A polar protein surface poses a chemical problem: its charged and hydrogen-bonding groups are already well served by water, so a binder must repay the cost of displacing that water. Here the surface belongs to a transcriptional regulator from the Terrabacteria group, and the binder is a helical minibinder of 63 residues. However plausible they seem, all the structures and binding effects below are computed, not measured.

Target sequence: MDSIFSLAVHALVYLNHKDCTLSSEALAENICTNPARVRKVMAQLKKAGFVETKEGTAGGYRFCADAKKLSLNQVAQALDIRFVDAAWRSGDTDMDCLVASGMADIMDSIYQKLDEQCRESLRKITIMDIDNMIFQSGKQSRKET

Starting binder sequence: RREEEYYRRFLRFAGIDPRDEGIVRRVFRLVYEEEADDFLDTEKDVLDFFRFLKKKLEREYLN

Backbone model:
């Protein structure tokens, strides 16, 4: 799921910057992925209200949120992403040894705290912030595609 | 879901000789790495994926 987060942020930033309707093919070219993957991710972003669609030959996706207010945490929530999660739980809750039976719950609590810290950091970063980081860094910053 | 089915379809789509072990092994790895089952819902999705994969192979292997 981590790859879809980067894809989504890239698409939102690019759509906001271009301020026009772009096809899944045009987005896929800029992101360097395939259009089917783009369409799958964009469906989730549309459901969350961050983009709108137009039908037909000239159709595609258009940014329809407020880039100054749309945080990376909101994007992660739309994609149902967890940043810190255990693939494996040690021990067994049925064992007599308190280390063996209690460790996994403690580690779950630690992971949950770390995941919340990730989310807290992402609440501070908006789509506009990333646009500014790309296009206002250095002396060569200007509108380009 | 259907990664093995997509793999065989892609070989036919791209005209790849199954006896060319180098390119076949690369194709199998790319299809697996792209996690195709997660996003291929329609025939258009499959064809768009195949075109992307073919371009990727052409940049890296077929030239």
């Amino acid at each position: 799921m981590d790859s879809i987060f980067s894809l989504a942020v890239h698409a939102l930033v690019y759509l906001n910057h271009k301020d026009c309707t772009l096809s899944s093919e045009a987005l896929a070219e800029n992101i360097c992925t395939n259009p089917a993957r783009v369409r799958k991710v964009m469906a989730q972003l549309k459901k969350a209200g961050f983009v709108e669609t137009k039908e037909g030959t000239a159709g595609g996706y258009r940014f329809c949120a407020d880039a100054k207010k749309l945080s990376l945490n909101q994007v992660a929530q739309a994609l149902d992403i967890r940043f810190v999660d255990a693939a494996w739980r040690s021990g067994d809750t049925d064992m007599d040894c308190l280390v063996a039976s209690g460790m996994a719950d403690i580690m779950d609590s630690i992971y949950q705290k770390l995941d919340e810290q990730c989310r807290e950091s992402l609440r501070k970063i908006t789509i506009m912030d990333i646009d500014n980081m790309i296009f206002q860094s250095g002396k060569q910053s200007r509108k380009e595609t | 879901r259907r990664e093995e089915e997509y793999y065989r379809r892609f070989l036919r789509f791209a005209g790849i000789d199954p006896r060319d072990e180098g390119i076949v092994r690369r194709v199998f790895r790319l299809v697996y790495e792209e996690e195709a089952d997660d996003f291929l819902d329609t025939e258009k999705d499959v064809l768009d994926f195949f075109r992307f994969l073919k371009k990727k192979l052409e940049r890296e292997y077929l030239n």

Each variant is made from, and compared with, the parent sequence, meaning the best design so far. Target residues are always identified as such; all others belong to the binder.

## Variant 1

How would you characterise the effect of D20H/F39V on binding?

Highly favourable: predicted binding improves greatly. The starting design has no reliably placed complex, whereas here loop residue V39 rests against target A36 and R37. H20, in helix 2, makes no lasting contact. Valine may fit where phenylalanine is too bulky, though neither replacement is tested alone. Both enter the parent sequence.

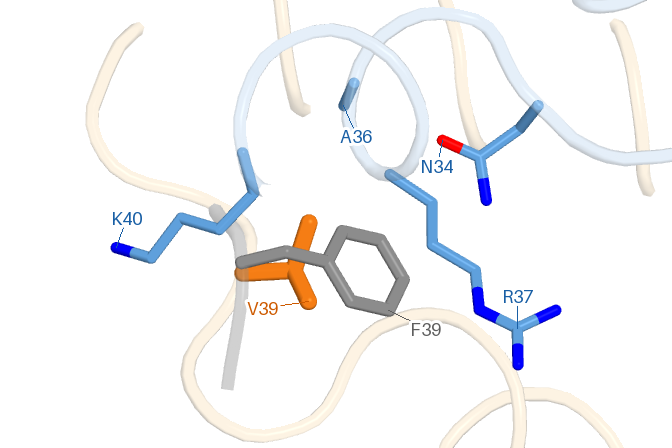
F39V with target N34, A36, R37 and K40, showing the old side chain in gray, the new in orange and target residues in blue. In every panel, a dashed line is a polar contact in that particular model; some don't hold up in repeat predictions, and the text doesn't count them.

## Variant 2

Is there any binding benefit from E3F/E35Y/N63Q?

None. It is a severe predicted liability. E3 and N63 have no regular target partners, but E35, in helix 2, hydrogen-bonds to target T33 and N34 and forms a salt bridge with target R37. The variant has no convincing binding mode, most plausibly because that carboxylate is gone.

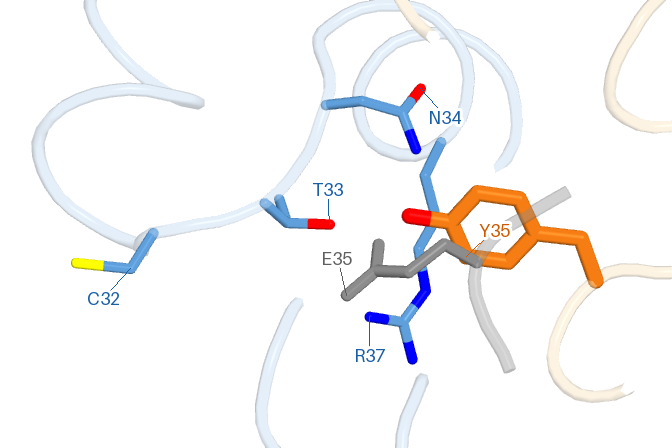
E35Y, overlaid on the parent's pose, with target C32, T33, N34 and R37.

## Variant 3

How should E3A/R29F/D41E rank against the parent sequence?

About level in predicted binding, so the parent stays. Positions 3 and 29, in helices 1 and 2, engage the target neither before nor after. In the loop, E41 preserves the salt bridge that D41 makes with target K40. V39 also gains contact with that lysine, without evident benefit.

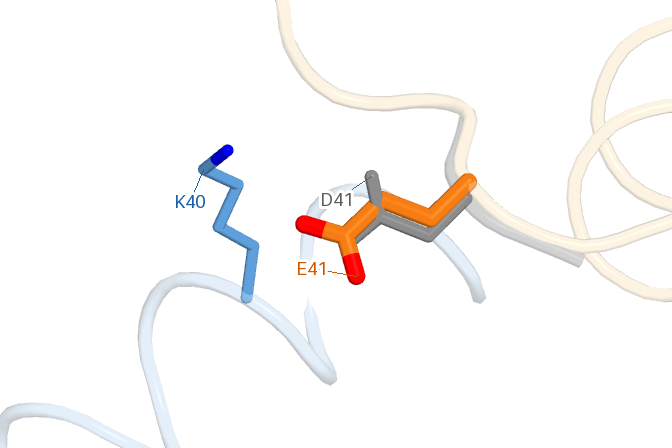
D41E with target K40.

## Variant 4

How does K44H/D48E change binding?

It erodes predicted binding. In helix 3, K44 pairs with target E25 and lies against target R39; the shorter, mostly neutral histidine loses the pairing and only grazes the arginine. E48 keeps aspartate's salt bridge to target R39. The lost lysine pairing is a likely cost, although the longer acid may contribute.

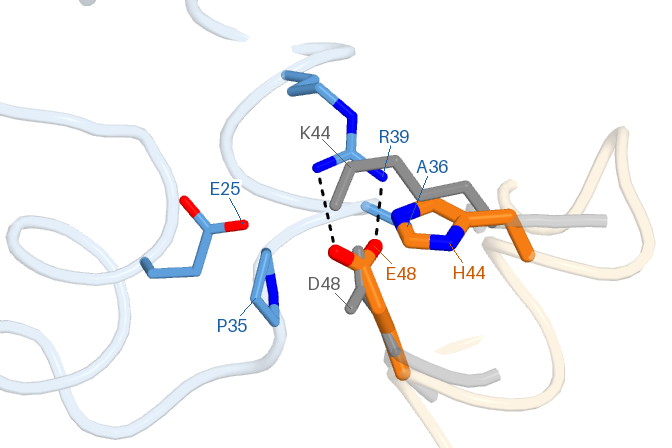
K44H and D48E with target E25, P35, A36 and R39.

## Variant 5

With E35D/V39A/D41E, is binding tightened or loosened?

Greatly loosened, by the look of the model. D35 retains a backbone hydrogen bond with target N34 but loses glutamate's other links to target T33, N34 and R37. A39 no longer reaches target A36, while E41 still pairs with target K40. New contact between F52 and target C32 does not compensate. Position 35 seems to need reach as well as charge.

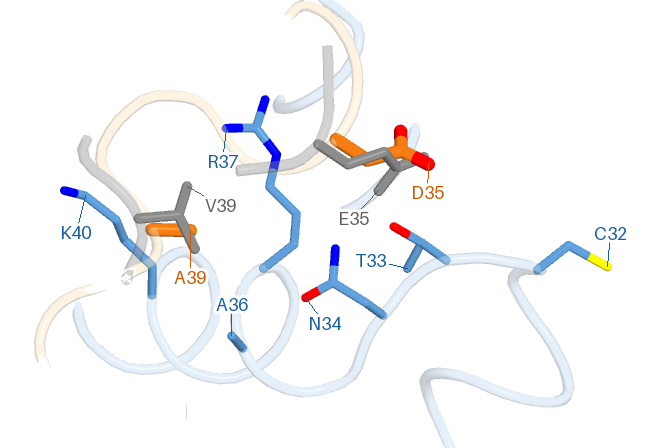
E35D and V39A with target C32, T33, N34, A36, R37 and K40.

## Variant 6

What is the effect of D37K on binding?

Favourable: modelled binding improves, and K37 joins the parent sequence. Neither aspartate nor lysine at this loop position holds a contact with the target, so the contacts do not explain the gain. Reversing a charge in this acidic stretch of the binder might steady the loop, but that is conjecture.

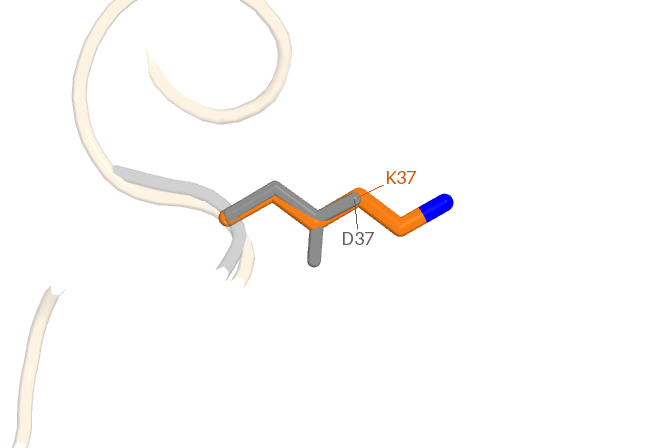
D37K, with no target residue near enough to be drawn.

## Variant 7

Does E35Y/V39D/F52W bring any binding benefit?

None. The predicted harm is large. Y35 keeps only the backbone hydrogen bond with target N34, and neighbouring E34 loses its hold on target S3 and R37. D39 gains a salt bridge to target R37 but leaves target A36, while W52 adds a hydrogen bond to the backbone of target T33. These new bonds apparently cannot replace what is lost.

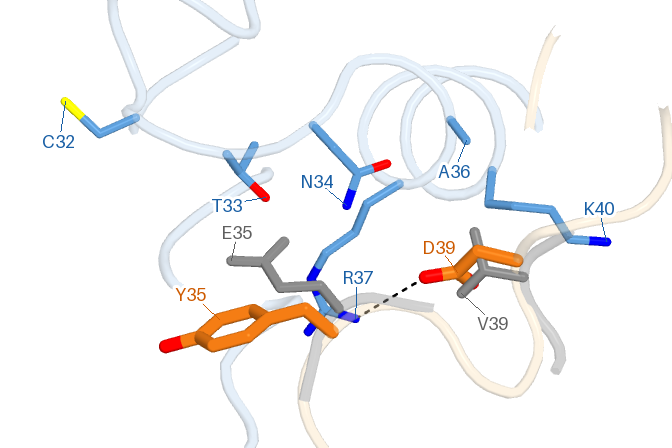
E35Y and V39D with target C32, T33, N34, A36, R37 and K40.

## Variant 8

Where does E34L/E35S/K55V rank against the parent sequence?

Far below it in computed binding. L34 trades a hydrogen bond to target S3 and a salt bridge to target R37 for contact with target M1. S35 retains just the backbone bond with target N34, and position 55 remains uninvolved. Depriving target R37 of its helix 2 acids probably accounts for the fall.

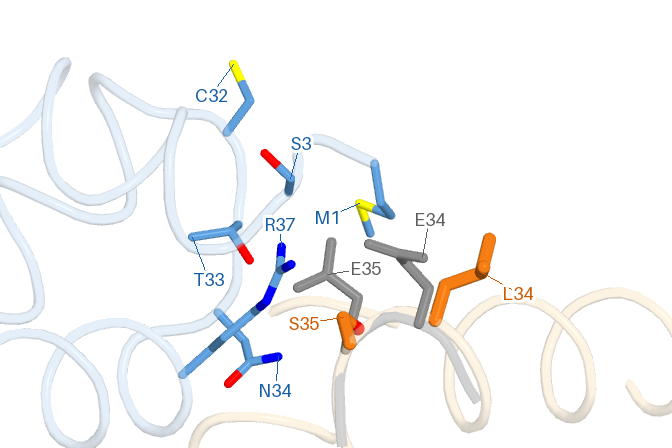
E34L and E35S with target M1, S3, C32, T33, N34 and R37.

## Variant 9

Briefly, what does R1D/V39A/F52W do to binding?

It leaves predicted binding about as is, and the parent stays. Position 1 has no target partner. A39 touches target A36, R37 and K40, while W52 keeps phenylalanine's packing and hydrogen-bonds to the backbone of target T33. Elsewhere, D38 gains a backbone bond with target K40, and K44 slips off target R39. Alanine and tryptophan seem tolerable here, at least together.

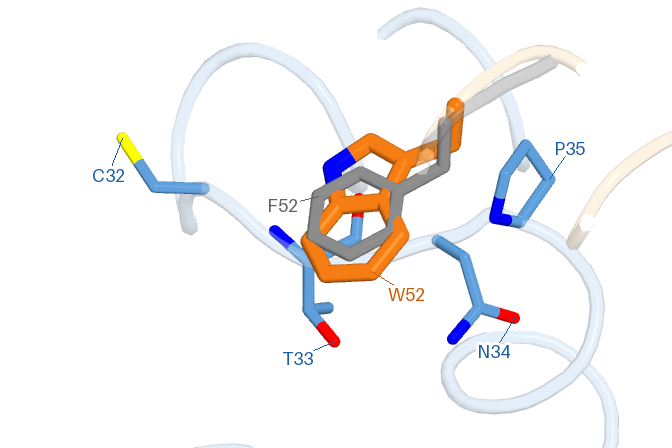
F52W with target C32, T33, N34 and P35.

## Variant 10

Does D48V tighten or loosen binding?

It loosens it sharply, according to the prediction. D48 sits against target P35 and forms a salt bridge with target R39, despite the like charge of target E25 nearby. With valine, no dependable complex emerges. This lone replacement suggests that pairing with the arginine is worth more than relieving the repulsion.

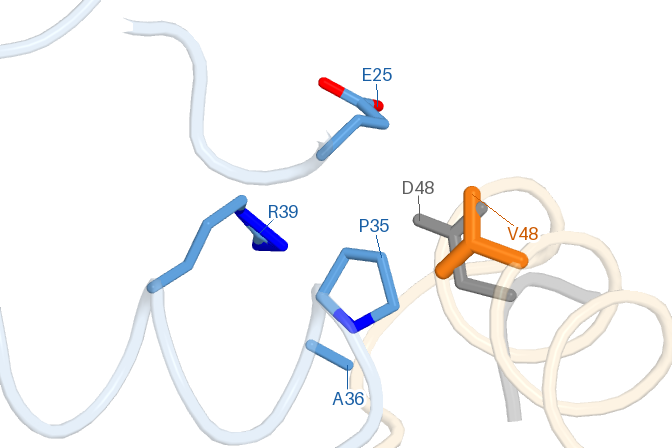
D48V with target E25, P35, A36 and R39.

## Variant 11

How would you describe the effect of E35K/L40I/F49Y?

Very unfavourable: predicted binding suffers badly. In the parent, L40 brushes target A36, F49 lies against target N34, and E35 pairs with target R37. The variant cannot be placed with confidence. A positive lysine facing that arginine is the obvious suspect, though the other replacements may share the blame.

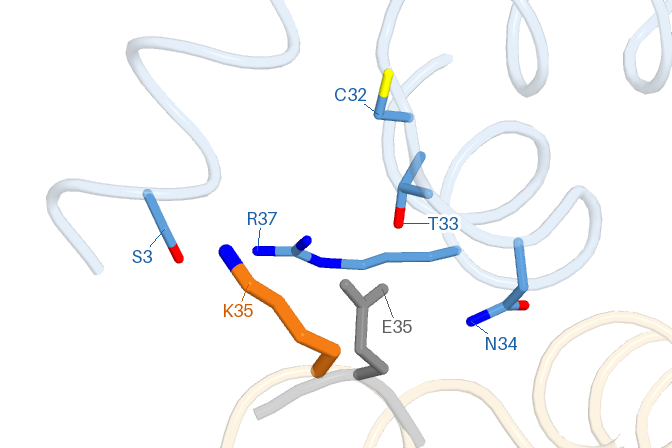
E35K, overlaid on the parent's pose, with target S3, C32, T33, N34 and R37.

## Variant 12

Is anything gained in binding from D41E/E58Y?

No real benefit or harm is predicted, and neither replacement is kept. Either acid at position 41 reaches target K40, with which D38 now also makes a backbone hydrogen bond. Position 58, in helix 3, has no persistent contact as glutamate or tyrosine.

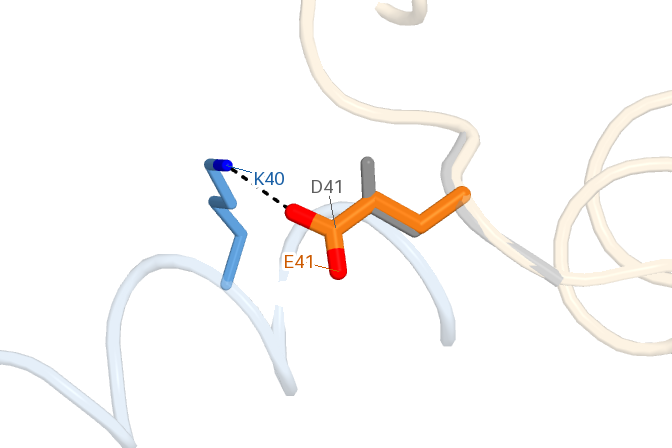
D41E beside target K40.

## Variant 13

How does V39D/F52S compare with the parent sequence?

It falls far below in predicted binding. V39 normally covers target A36 and R37, and F52 covers target T33 and N34. Swapping these nonpolar groups for small polar ones leaves no well-defined complex. Lost packing and the cost of burying an acid are both plausible causes, and cannot be separated here.

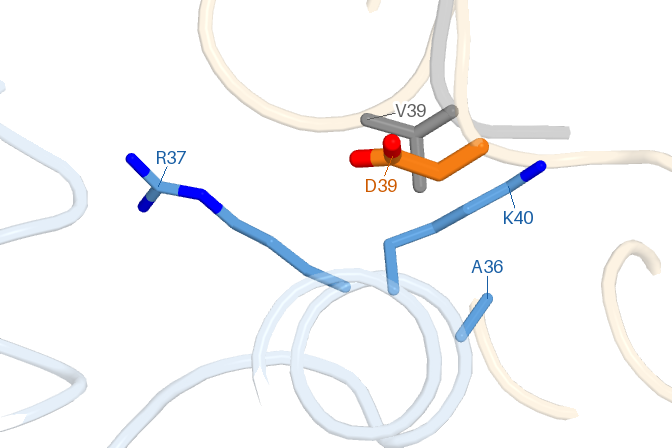
V39D with target A36, R37 and K40.

## Variant 14

In short, how does K44D/D48W alter binding?

It severely erodes expected binding. The parent matches K44 to target E25 and D48 to target R39. The variant reverses the first charge and replaces the second with a bulky ring, and its position on the target becomes uncertain. Dismantling this complementary charge pattern is the likely reason.

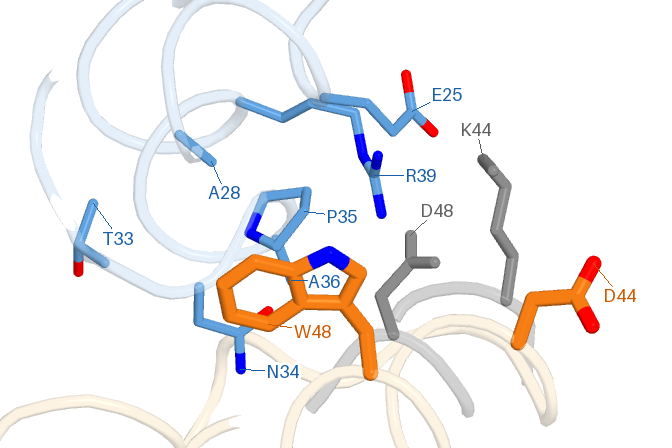
K44D and D48W with target E25, A28, T33, N34, P35, A36 and R39.

## Variant 15

With E35Y alone, is binding tighter or looser?

Much looser, as modelled. Tyrosine lies against target T33 and R37 and keeps the backbone bond with target N34, but the carboxylate's hydrogen bonds and salt bridge vanish. E34 also lets go of target S3 and R37. This isolates position 35, and suggests that its glutamate helps organise the surrounding polar network.

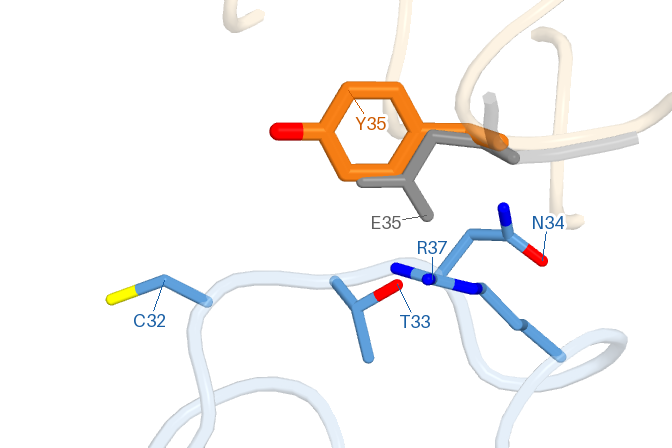
E35Y with target C32, T33, N34 and R37.

## Variant 16

What effect does D48S have on binding?

A strongly unfavourable one: computed binding drops steeply. Serine still touches target P35, but offers target R39 a hydrogen bond in place of a salt bridge. K44 also loses its pairing with target E25, and E35 its packing against target R37. Polarity without negative charge appears insufficient at position 48.

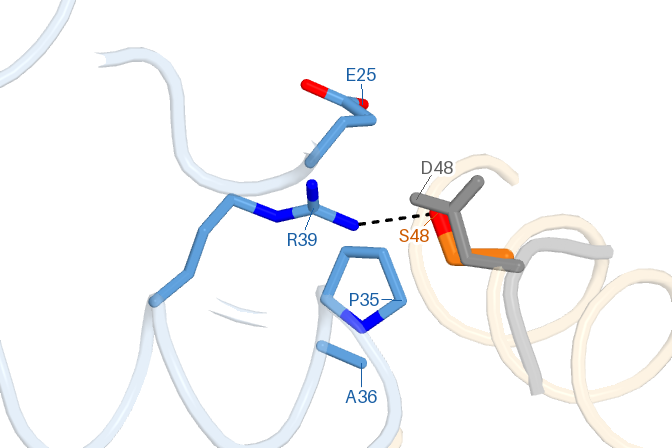
D48S with target E25, P35, A36 and R39.

## Variant 17

Does D41E by itself offer any binding benefit?

Essentially no benefit and no harm are predicted, so D41 stays. The salt bridge to target K40 persists, and D38 adds a backbone hydrogen bond with the same residue. A loop facing a flexible lysine can presumably accommodate an extra methylene group.

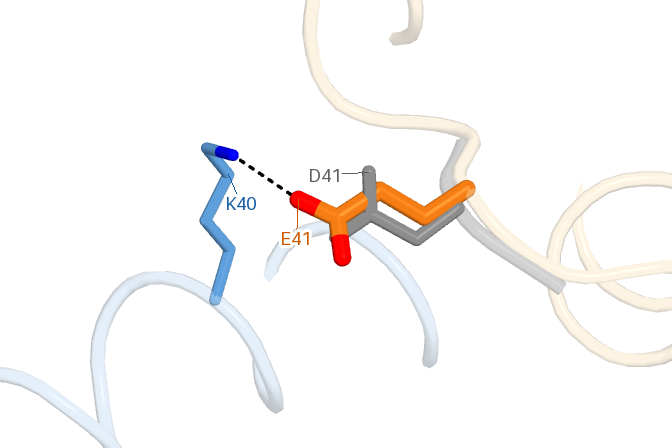
D41E shown with target K40.

## Variant 18

How should R1S/R51E/F52Y rank against the parent sequence?

Above it in predicted binding, and all three replacements are carried forward. In helix 3, Y52 keeps the ring's contact with target T33 and N34, extends it to target C32 and hydrogen-bonds to that cysteine's backbone. K44 stops leaning on target R39. Positions 1 and 51 remain without target partners, so the new hydroxyl is an attractive explanation, but the binder's more negative charge could also help.

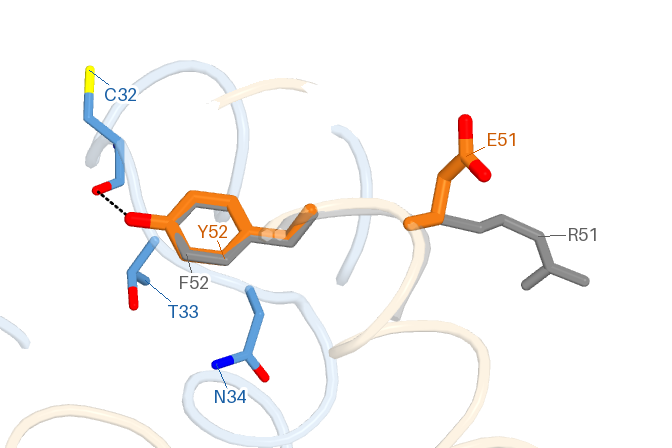
R51E and F52Y with target C32, T33 and N34.

## Variant 19

Is binding tightened or loosened by E34Q/D48E?

Loosened, going by the prediction. Neutral Q34 only skims target S3 and R37, where glutamate makes a hydrogen bond and a salt bridge. E48 still pairs with target R39, but K44 loses its bridge to target E25. Either replacement could be responsible, and neither is kept.

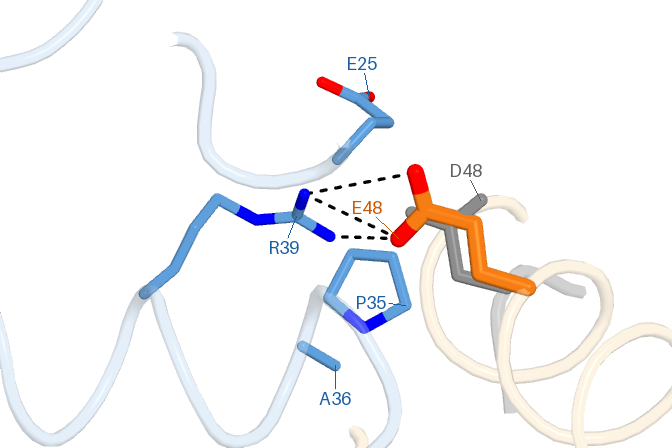
D48E with target E25, P35, A36 and R39.

## What this target wants

The best design overall is variant 18, which carries R1S/D20H/D37K/F39V/R51E/F52Y relative to the start. Its predicted binding ranks far above the start's, and its interface is modelled with confidence.

Final binder sequence: SREEEYYRRFLRFAGIDPRHEGIVRRVFRLVYEEEAKDVLDTEKDVLDFFEYLKKKLEREYLN

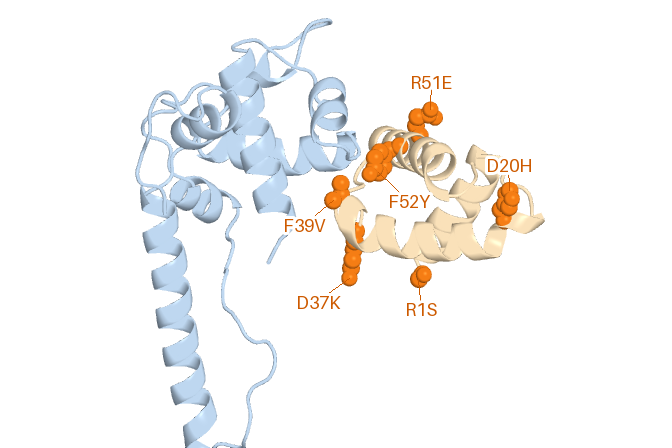
The whole final complex, with the target in pale blue, the binder in pale orange and side chains that differ from the start as orange spheres.

The predictions favour well-placed acids facing the target's arginines. The firmest evidence is for glutamate at position 35, spanning target T33, N34 and R37, and aspartate at 48, paired with target R39. E34 supports them at target S3 and R37, and K44 complements target E25. D45 also pairs with target R39, though it is never varied. At position 41, either acid serves target K40.

Around these charges, the models favour a small nonpolar residue at 39 against target A36 and R37, and aromatic rings at 49 and 52 along the target's C32 to N34 loop, where Y52 adds a hydrogen bond to the backbone. These preferences rest on combined replacements. Lysine is favoured over aspartate at binder position 37, for reasons the contacts do not reveal.

Above all, the predictions argue against removing the negative charge at 35 or 48. Shortening E35, lengthening D48, neutralising E34, replacing K44 or placing an acid at 39 also warrants caution, since each appears only in combinations predicted to bind less well.